# Minibinder design notes: a DNA-binding protein from Thermoproteaceae

The most distinctive feature of this site is a phenylalanine at the head of a loop rich in prolines and isoleucines, on a DNA-binding protein from Thermoproteaceae. The binder is a 64-residue minibinder whose two helices lie against that loop and the strands beside it.

Target: MTLRYIAEGRLVGGRCTRCGGAFFPYSPICIHCGGEARPEEVPRSGVVLSYSVVHVSNGRFKTPYTVAIAKFGDFQLPGYVKEGPVDIGDEVVWEVGELEGDRWYYFRRLR

Starting design: DEELAELIAVLMRRQAEFSDAAEDYLRAKREGRPEDEIRRFAERYFNYKEAYRRAIEALKRAQQ

Here is the predicted structure of the unmutated complex.
């Protein structure tokens, strides 16, 4: 389901019907409490909560590159930041595209 | 901030692993695979779910 959503240009997370917790990617079982979860679209824009600039690669991305945790509504997602830099509090959007040969999401700073 | 970068990297890896395991399980159910195969997919899915949850908690603790 997640890869199908990604192919459609969508990020779909889960919302637990038991604990109310949000998580990504969608799965029918809540990662927080094990309750039943329903699919929920991840809002397009969010705010950077934390980031790090990686200068020594594990072989996947050209260095330096930035990874961040960003909050989109109730969803917190880790992701690669395309066209950094960013700082805590910056607004970002997620986009779906090619990421080092795989179709996946990344973040882009708004202006 | 090598620790933060490493925790985020681990989290991204656990996320991808969980996504794959969840997809494999859901596909096996959708295709009506044999029950013993579905059970193996379910076990893998729950194991990766727990690993992903732990990576999330580890990151949260490091950010306190």
């Amino acid at each position: 389901m997640t890869l199908r959503y990604i192919a459609e240009g969508r990020l779909v997370g889960g919302r637990c019907t038991r604990c109310g917790g949000a998580f990504f990617p969608y799965s029918p079982i809540c990662i927080h409490c094990g309750g039943e979860a329903r699919p929920e679209e991840v809002p397009r824009s969010g705010v950077v909560l934390s980031y790090s600039v990686v200068h020594v690669s594990n072989g996947r991305f050209k260095t330096p590159y930035t990874v961040a945790i960003a909050k989109f509504g109730d969803f917190q997602l880790p992701g690669y930041v395309k066209e950094g830099p960013v700082d805590i509090g910056d607004e970002v959007v997620w986009e779906v595209g090619e990421l080092e040969g795989d179709r996946w999401y990344y973040f882009r700073r708004l202006r | 901030d090598e620790e933060l970068a490493e925790l985020i990297a681990v989290l991204m890896r656990r996320q991808a692993e969980f996504s794959d395991a969840a997809e494999d399980y859901l596909r096996a159910k959708r295709e009506g695979r044999p029950e013993d195969e579905i059970r193996r997919f379910a076990e893998r899915y729950f194991n990766y779910k727990e690993a992903y949850r732990r990576a999330i908690e580890a990151l949260k603790r490091a950010q306190q």

The phenylalanine is the target's Phe24, and the loop runs on through Pro25, Tyr26, Ser27, Pro28, Ile29 and Ile31. Beside it lie the target's N-terminal residues, Met1 to Arg4, and strands carrying Ser50 to Val54, Val67 to Ile69 and Leu77 to Tyr80. In the starting model, the binder's Gln15 and Tyr52 both met Phe24, while its Phe18 lay against Pro25, Ser27 and Ile31. Structures and outcomes alike are computed here; no binding was measured. In each step below, replacements were made on the parent, meaning the best design up to that point.

Step 1. The replacement was K49S, and predicted affinity stayed level, so the parent was kept. Position 49 is in the binder's second helix, facing the target's isoleucine loop. Lys49 had rested against Ile29 and Ile31; the shorter Ser49 kept only a marginal contact with Ile31. Since losing most of that contact cost nothing in the prediction, the lysine was probably contributing little.

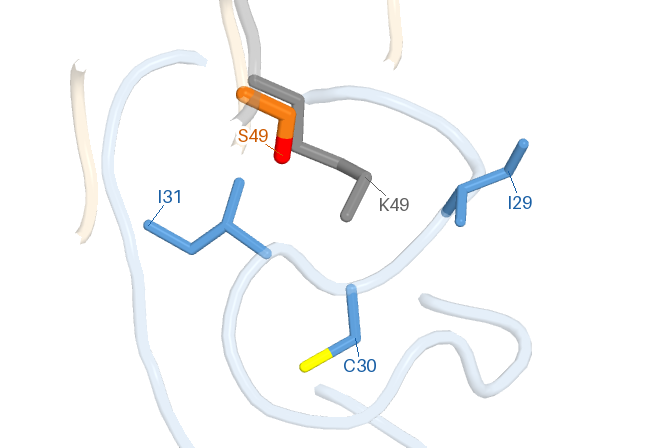
K49S in close-up, with the old side chain in gray, the new one in orange and the target's Ile29, Cys30 and Ile31 in blue. The close-ups each come from a single predicted structure, whose polar contacts are dashed; some don't hold up in repeat predictions, and the text doesn't count them.

Step 2. Two replacements in the first helix, D20E and E23D, were made together. Predicted affinity rose, and the pair was carried forward as the new parent. Position 20 had no steady target contact before or after. At position 23, the glutamate side chain had hydrogen-bonded to the backbone of the target's Met1; the aspartate bonded to the backbone of Met1, Thr2 and Leu3 and also lay against all three. Both residues are acids, so the shorter side chain may simply fit better here, though this step alone could not separate the two changes.

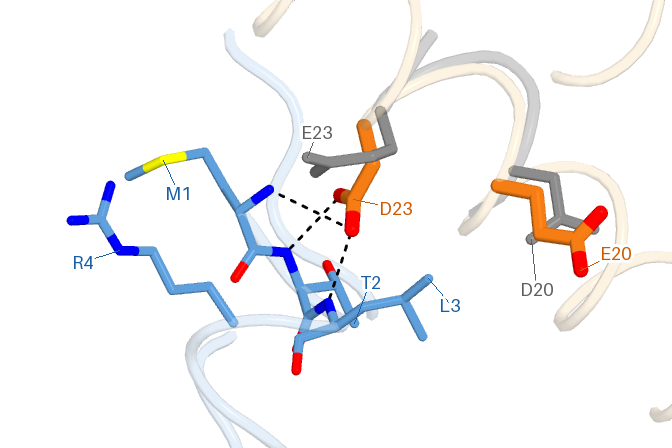
E23D and D20E beside the target's Met1, Thr2, Leu3 and Arg4.

Step 3. D23I, K49M, I56L and L59A were combined, and predicted affinity fell sharply; the parent stayed. Ile23 touched only Met1, and none of Asp23's hydrogen bonds to the target's first three residues remained, as expected for a side chain with no polar group. Met49 still met Ile31, Leu56 gained contact with Ile69 and Gln76, and Ala59 kept its contact with Ile69. The whole binder also shifted on the target, so the fall cannot be pinned on any one replacement.

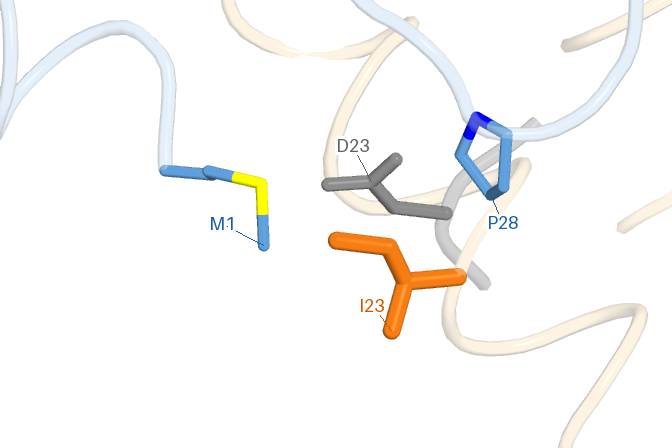
D23I near the target's Met1 and Pro28, with the old binder laid onto the new pose.

Step 4. This step joined A5L, F18Y, D23L and F46Y. A large fall in predicted affinity followed, and the parent was retained. In the parent, Ala5 grazed Ser52 and Val54, Phe18 sat on Pro25, Ser27 and Ile31, Asp23 held the target's N-terminal backbone, and Phe46 covered Ile29. The variant gave no reliable placement, so its new contacts cannot be read. Leucine cannot make the hydrogen bonds of Asp23, which may be part of the loss, but four changes were made at once.

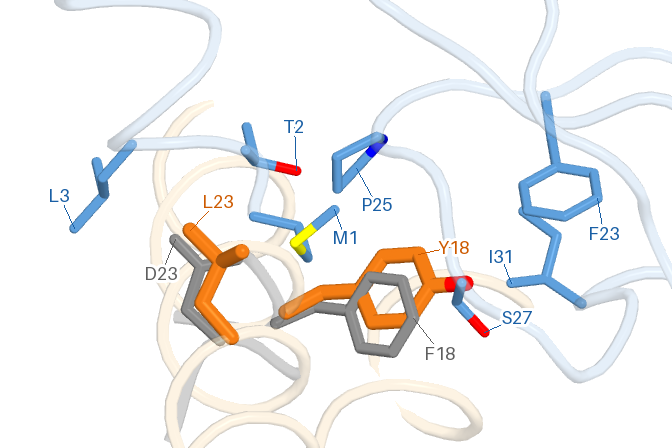
D23L and F18Y laid onto the earlier design's pose, with the target's Met1, Thr2, Leu3, Phe23, Pro25, Ser27 and Ile31.

Step 5. D23E was tested alone, and predicted affinity fell, leaving the parent in place. Glu23 still bonded to the backbone of Met1 and Thr2, but it lost the bond to Leu3 and most of its packing. Elsewhere, the binder's Met12 let go of Val67 and its Gln15 of Tyr105. The charge was unchanged, so the extra length of glutamate is the likely problem. With Glu20 present in both designs, this comparison isolates the preference for aspartate at 23.

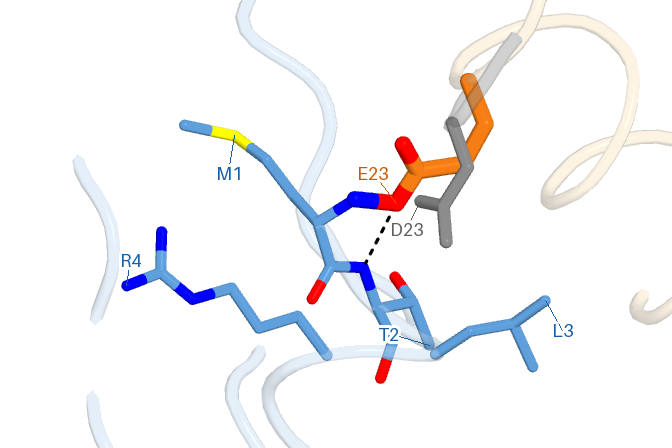
D23E against the target's Met1, Thr2, Leu3 and Arg4.

Step 6. L4F, A5F, L11Q and D23L went in together on the first helix. Predicted affinity dropped by a wide margin, and the parent was kept. Leu4 had lain on Ser52 and Leu11 on Pro78, with Ala5 only brushing Ser52 and Val54 and Asp23 bonded to the N-terminal backbone. No trustworthy pose emerged for the variant. Swapping greasy Leu11 for polar glutamine may have weakened the contact with Pro78, but the step does not isolate it.

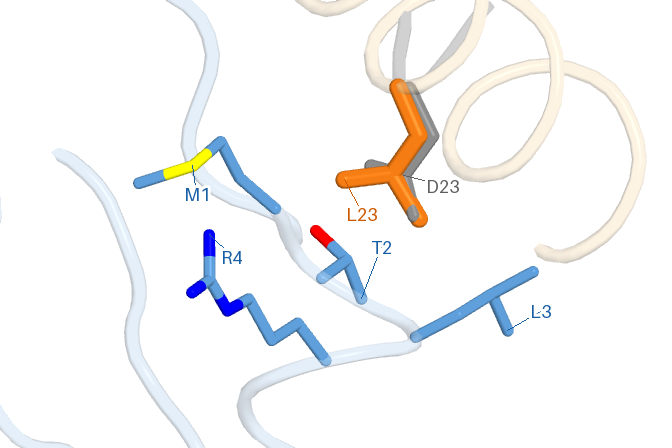
D23L laid onto the earlier design's pose, beside the target's Met1, Thr2, Leu3 and Arg4.

Step 7. The set was L11Y, D23M, R30F and R53K, and predicted affinity was far lower than the parent's, which remained the reference. Leu11 had contacted Pro78, Asp23 the N-terminal backbone, and Arg53 only the edge of Ile31. Arg30 had stood near the target's Arg4, a pairing of like charges. Removing that charge did not rescue the set. The model could not place the variant with confidence; losing the acid at 23 is one plausible cause among four.

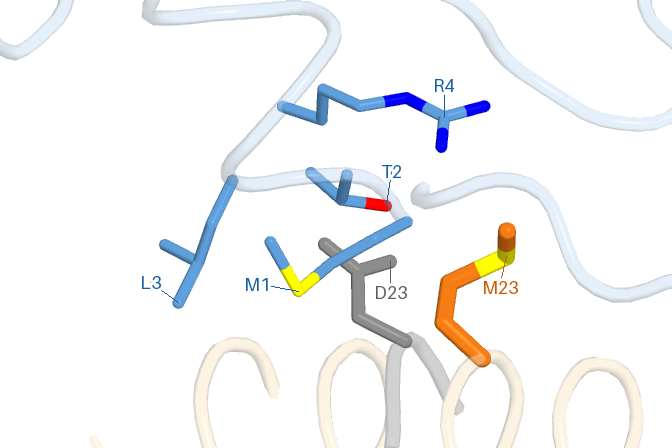
D23M with the target's Met1, Thr2, Leu3 and Arg4.

Step 8. A5V and R30D were paired, and predicted affinity fell; the parent was unchanged. Val5 made fuller contact with Ser52 and Val54 than Ala5 had. Asp30 took away the like charge near the target's Arg4 but formed no steady contact of its own. Meanwhile Asp1 lost its backbone hydrogen bond to Ser52, Met12 left Tyr80 and Ser19 left Pro25. Valine's greater bulk may have pushed this end of the helix off its best position, though the two changes were not separated.

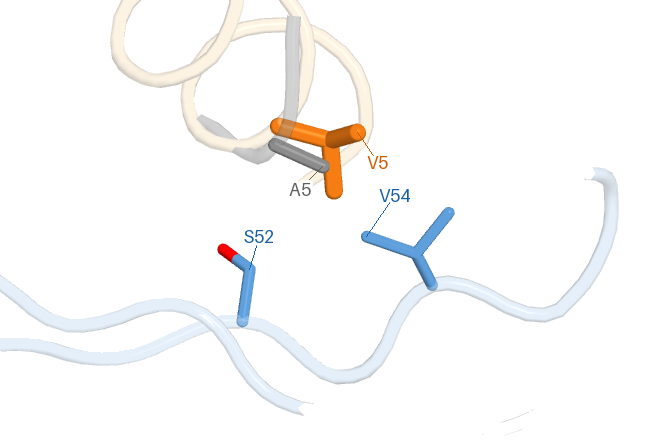
A5V facing the target's Ser52 and Val54.

Step 9. With F18L as the only replacement, predicted affinity fell steeply, and the parent stood. Position 18 is in the middle of the first helix, over the target's proline and isoleucine loop. Phe18 had covered Pro25, Ser27 and Ile31, whereas Leu18 reached only Pro25. The likely reason is size: leucine lacks the broad aromatic ring that spanned all three residues.

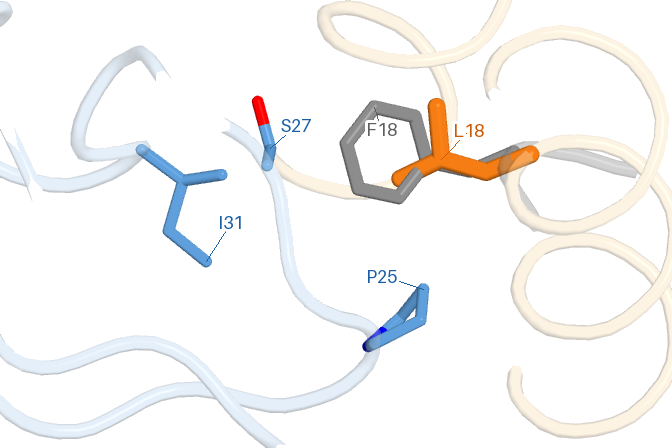
F18L over the target's Pro25, Ser27 and Ile31.

Step 10. D23W, also made alone, brought a large fall in predicted affinity, so the parent was kept. Trp23 turned to Arg4, Tyr5 and Tyr26, giving up every hydrogen bond that Asp23 had made to the backbone of Met1, Thr2 and Leu3. Met12 also lost Val67 and Tyr80, and Ser19 lost Pro25. New aromatic contacts evidently did not make up for the missing acid, which is probably what this spot rewards.

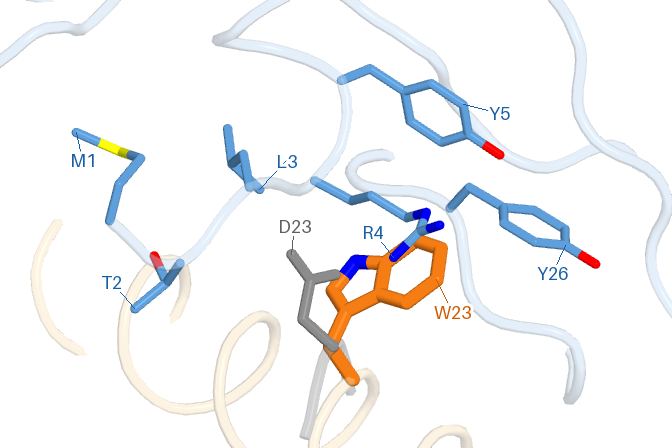
D23W with the target's Met1, Thr2, Leu3, Arg4, Tyr5 and Tyr26.

Step 11. Here D1N, D23E, F41L and Y45Q were combined. Predicted affinity came out lower, and the parent was retained. Asn1 kept the backbone hydrogen bond to Ser52, and position 41 had no steady contact either way. Glu23 held only the backbone of Met1. In the second helix, Tyr45 had hydrogen-bonded to Ser27 and lain against it, while Gln45 made no steady contact. The loss at 23 agrees with step 5; the share due to Y45Q remains unknown.

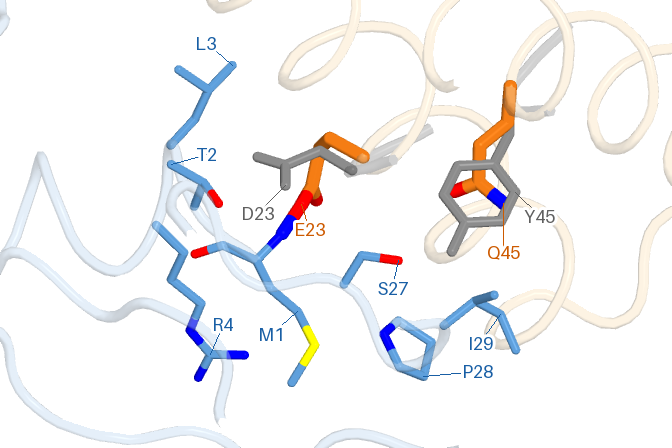
D23E and Y45Q, with the target's Met1, Thr2, Leu3, Arg4, Ser27, Pro28 and Ile29.

Step 12. K49M was the single replacement, and predicted affinity rose, making this design the new parent. Lys49 had been touching only Ile31 in the previous parent; Met49 lay against both Ile29 and Ile31. An uncharged, greasy side chain probably suits these two isoleucines better than a charged one. The same replacement had appeared in step 3, where three other changes came with it.

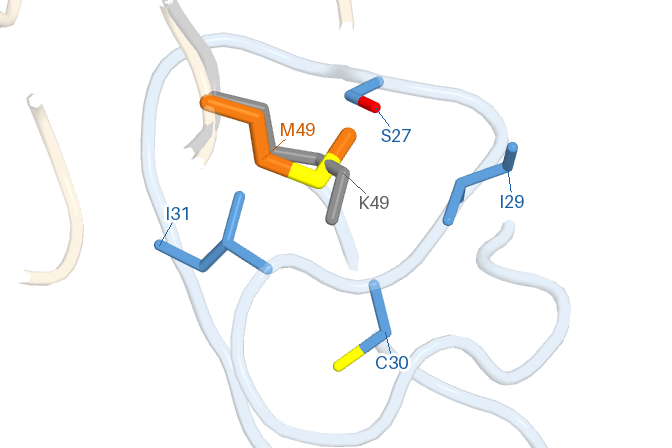
K49M by the target's Ser27, Ile29, Cys30 and Ile31.

Step 13. A22T was made alone, and predicted affinity fell far below the parent's, which was kept. Ala22 had only skimmed Tyr26. Thr22 touched Ser27 instead, but the second helix suffered: Tyr45 lost its hydrogen bond to Ser27, and Phe46 and Met49 both lost Ile29. The position probably has little room for anything larger than alanine.

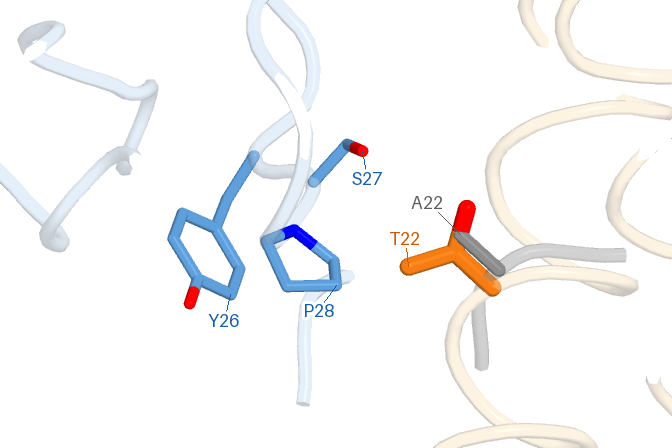
A22T close to the target's Tyr26, Ser27 and Pro28.

Step 14. The four replacements D1N, A16R, S19A and Y48K were made at once. Predicted affinity rose, and all four were carried into the new parent. Ala16 had made no steady contact; Arg16 formed a salt bridge with the target's Asp102 and lay against Trp104. Ala19 touched Thr2 as well as Pro25, where Ser19 had met only Pro25. Asn1 kept its backbone bond to Ser52, and position 48 stayed free of contact. The new pairing of opposite charges at 16 is the likeliest contributor, but it was not tested by itself.

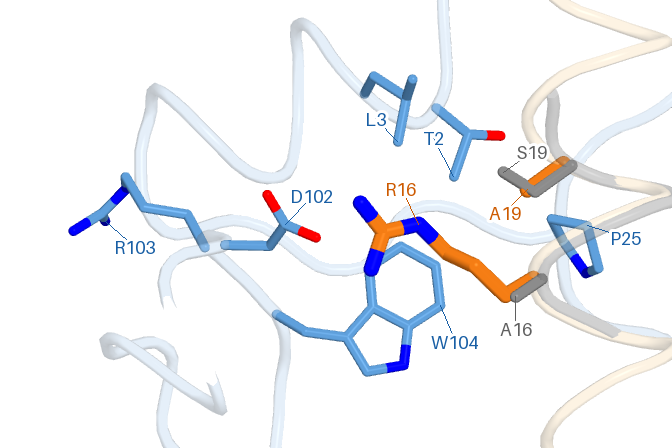
S19A and A16R alongside the target's Thr2, Leu3, Pro25, Asp102, Arg103 and Trp104.

Step 15. F18Y and L26P were joined, and predicted affinity fell, so the parent held. Tyr18 kept Pro25 and Ile31 and gained a hydrogen bond to Ser27. Pro26, however, made no steady contact, where Leu26 had covered Met1, Tyr26 and Pro28. Proline fits poorly inside a helix, so L26P may account for much of the fall, though the pair was not split.

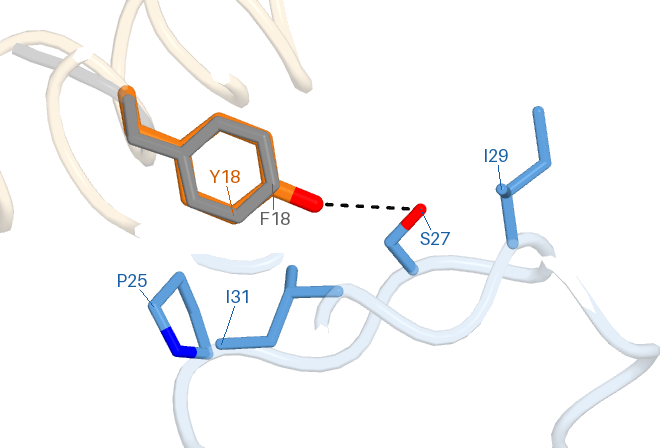
F18Y near the target's Pro25, Ser27, Ile29 and Ile31.

Step 16. R16A, A19S, D23E and K48Y were applied together, the first and last two of them, like A19S, restoring residues of the starting design. Predicted affinity fell heavily, and the parent was kept. Arg16 had bridged to Asp102, Ala19 had met Thr2 and Pro25, and Asp23 had bonded to the backbone of Thr2 and Leu3; Lys48 had touched nothing. The variant had no dependable pose. Losing the charge at 16 probably hurt, but its share cannot be separated.

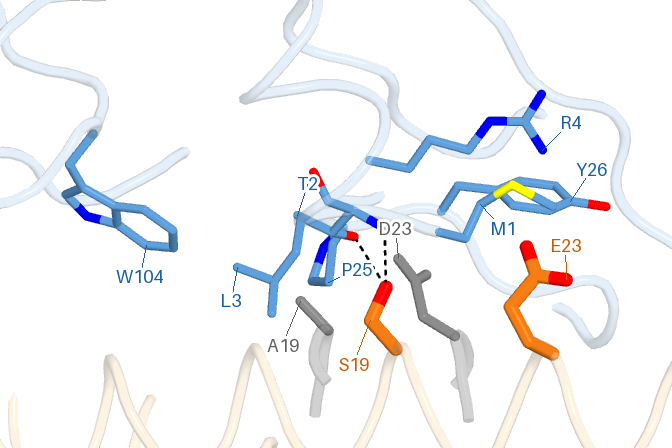
D23E and A19S with the target's Met1, Thr2, Leu3, Arg4, Pro25, Tyr26 and Trp104.

The best design overall was the one from step 14, with a predicted affinity far above that of the starting design. It differs from the start by D1N, A16R, S19A, D20E, E23D, Y48K and K49M.

Final design: NEELAELIAVLMRRQREFAEAADDYLRAKREGRPEDEIRRFAERYFNKMEAYRRAIEALKRAQQ

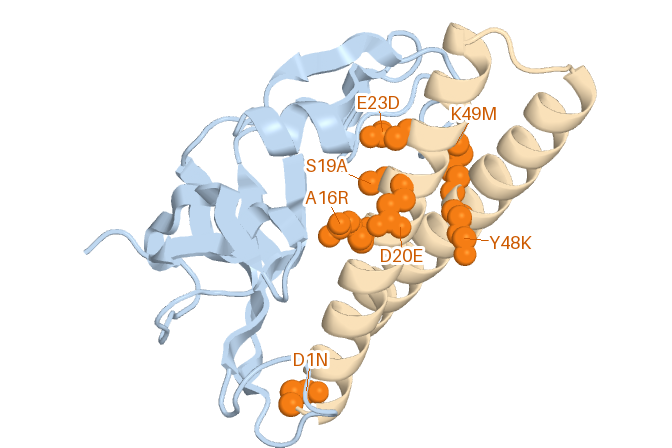
The whole final complex, with the target in pale blue, the binder in pale orange and the side chains that differ from the start as orange spheres.

## What this target wants from a binder

The predictions favor a short acid at position 23, where aspartate reaches the backbone of the target's N-terminal residues. Glutamate and tryptophan each did worse there alone, and isoleucine, leucine and methionine failed only in mixed sets. Position 18 wants a large aromatic: phenylalanine clearly beat leucine, while tyrosine was tried only alongside other changes. Position 49 favors a greasy, flexible side chain against Ile29 and Ile31; methionine improved on lysine, and serine merely matched it.

Position 22 should stay small, since threonine alone was costly. Arginine at 16, facing Asp102 and Trp104, looks valuable, with the caution that it always changed in company. Leucine at 11 and 26 and tyrosine at 45 are best kept for their contacts with Pro78, the Met1 to Pro28 corner and Ser27, although their replacements were never isolated. What to avoid, on present predictions, is trading the acid at 23 for bulk, shrinking the ring at 18, or adding size at 22.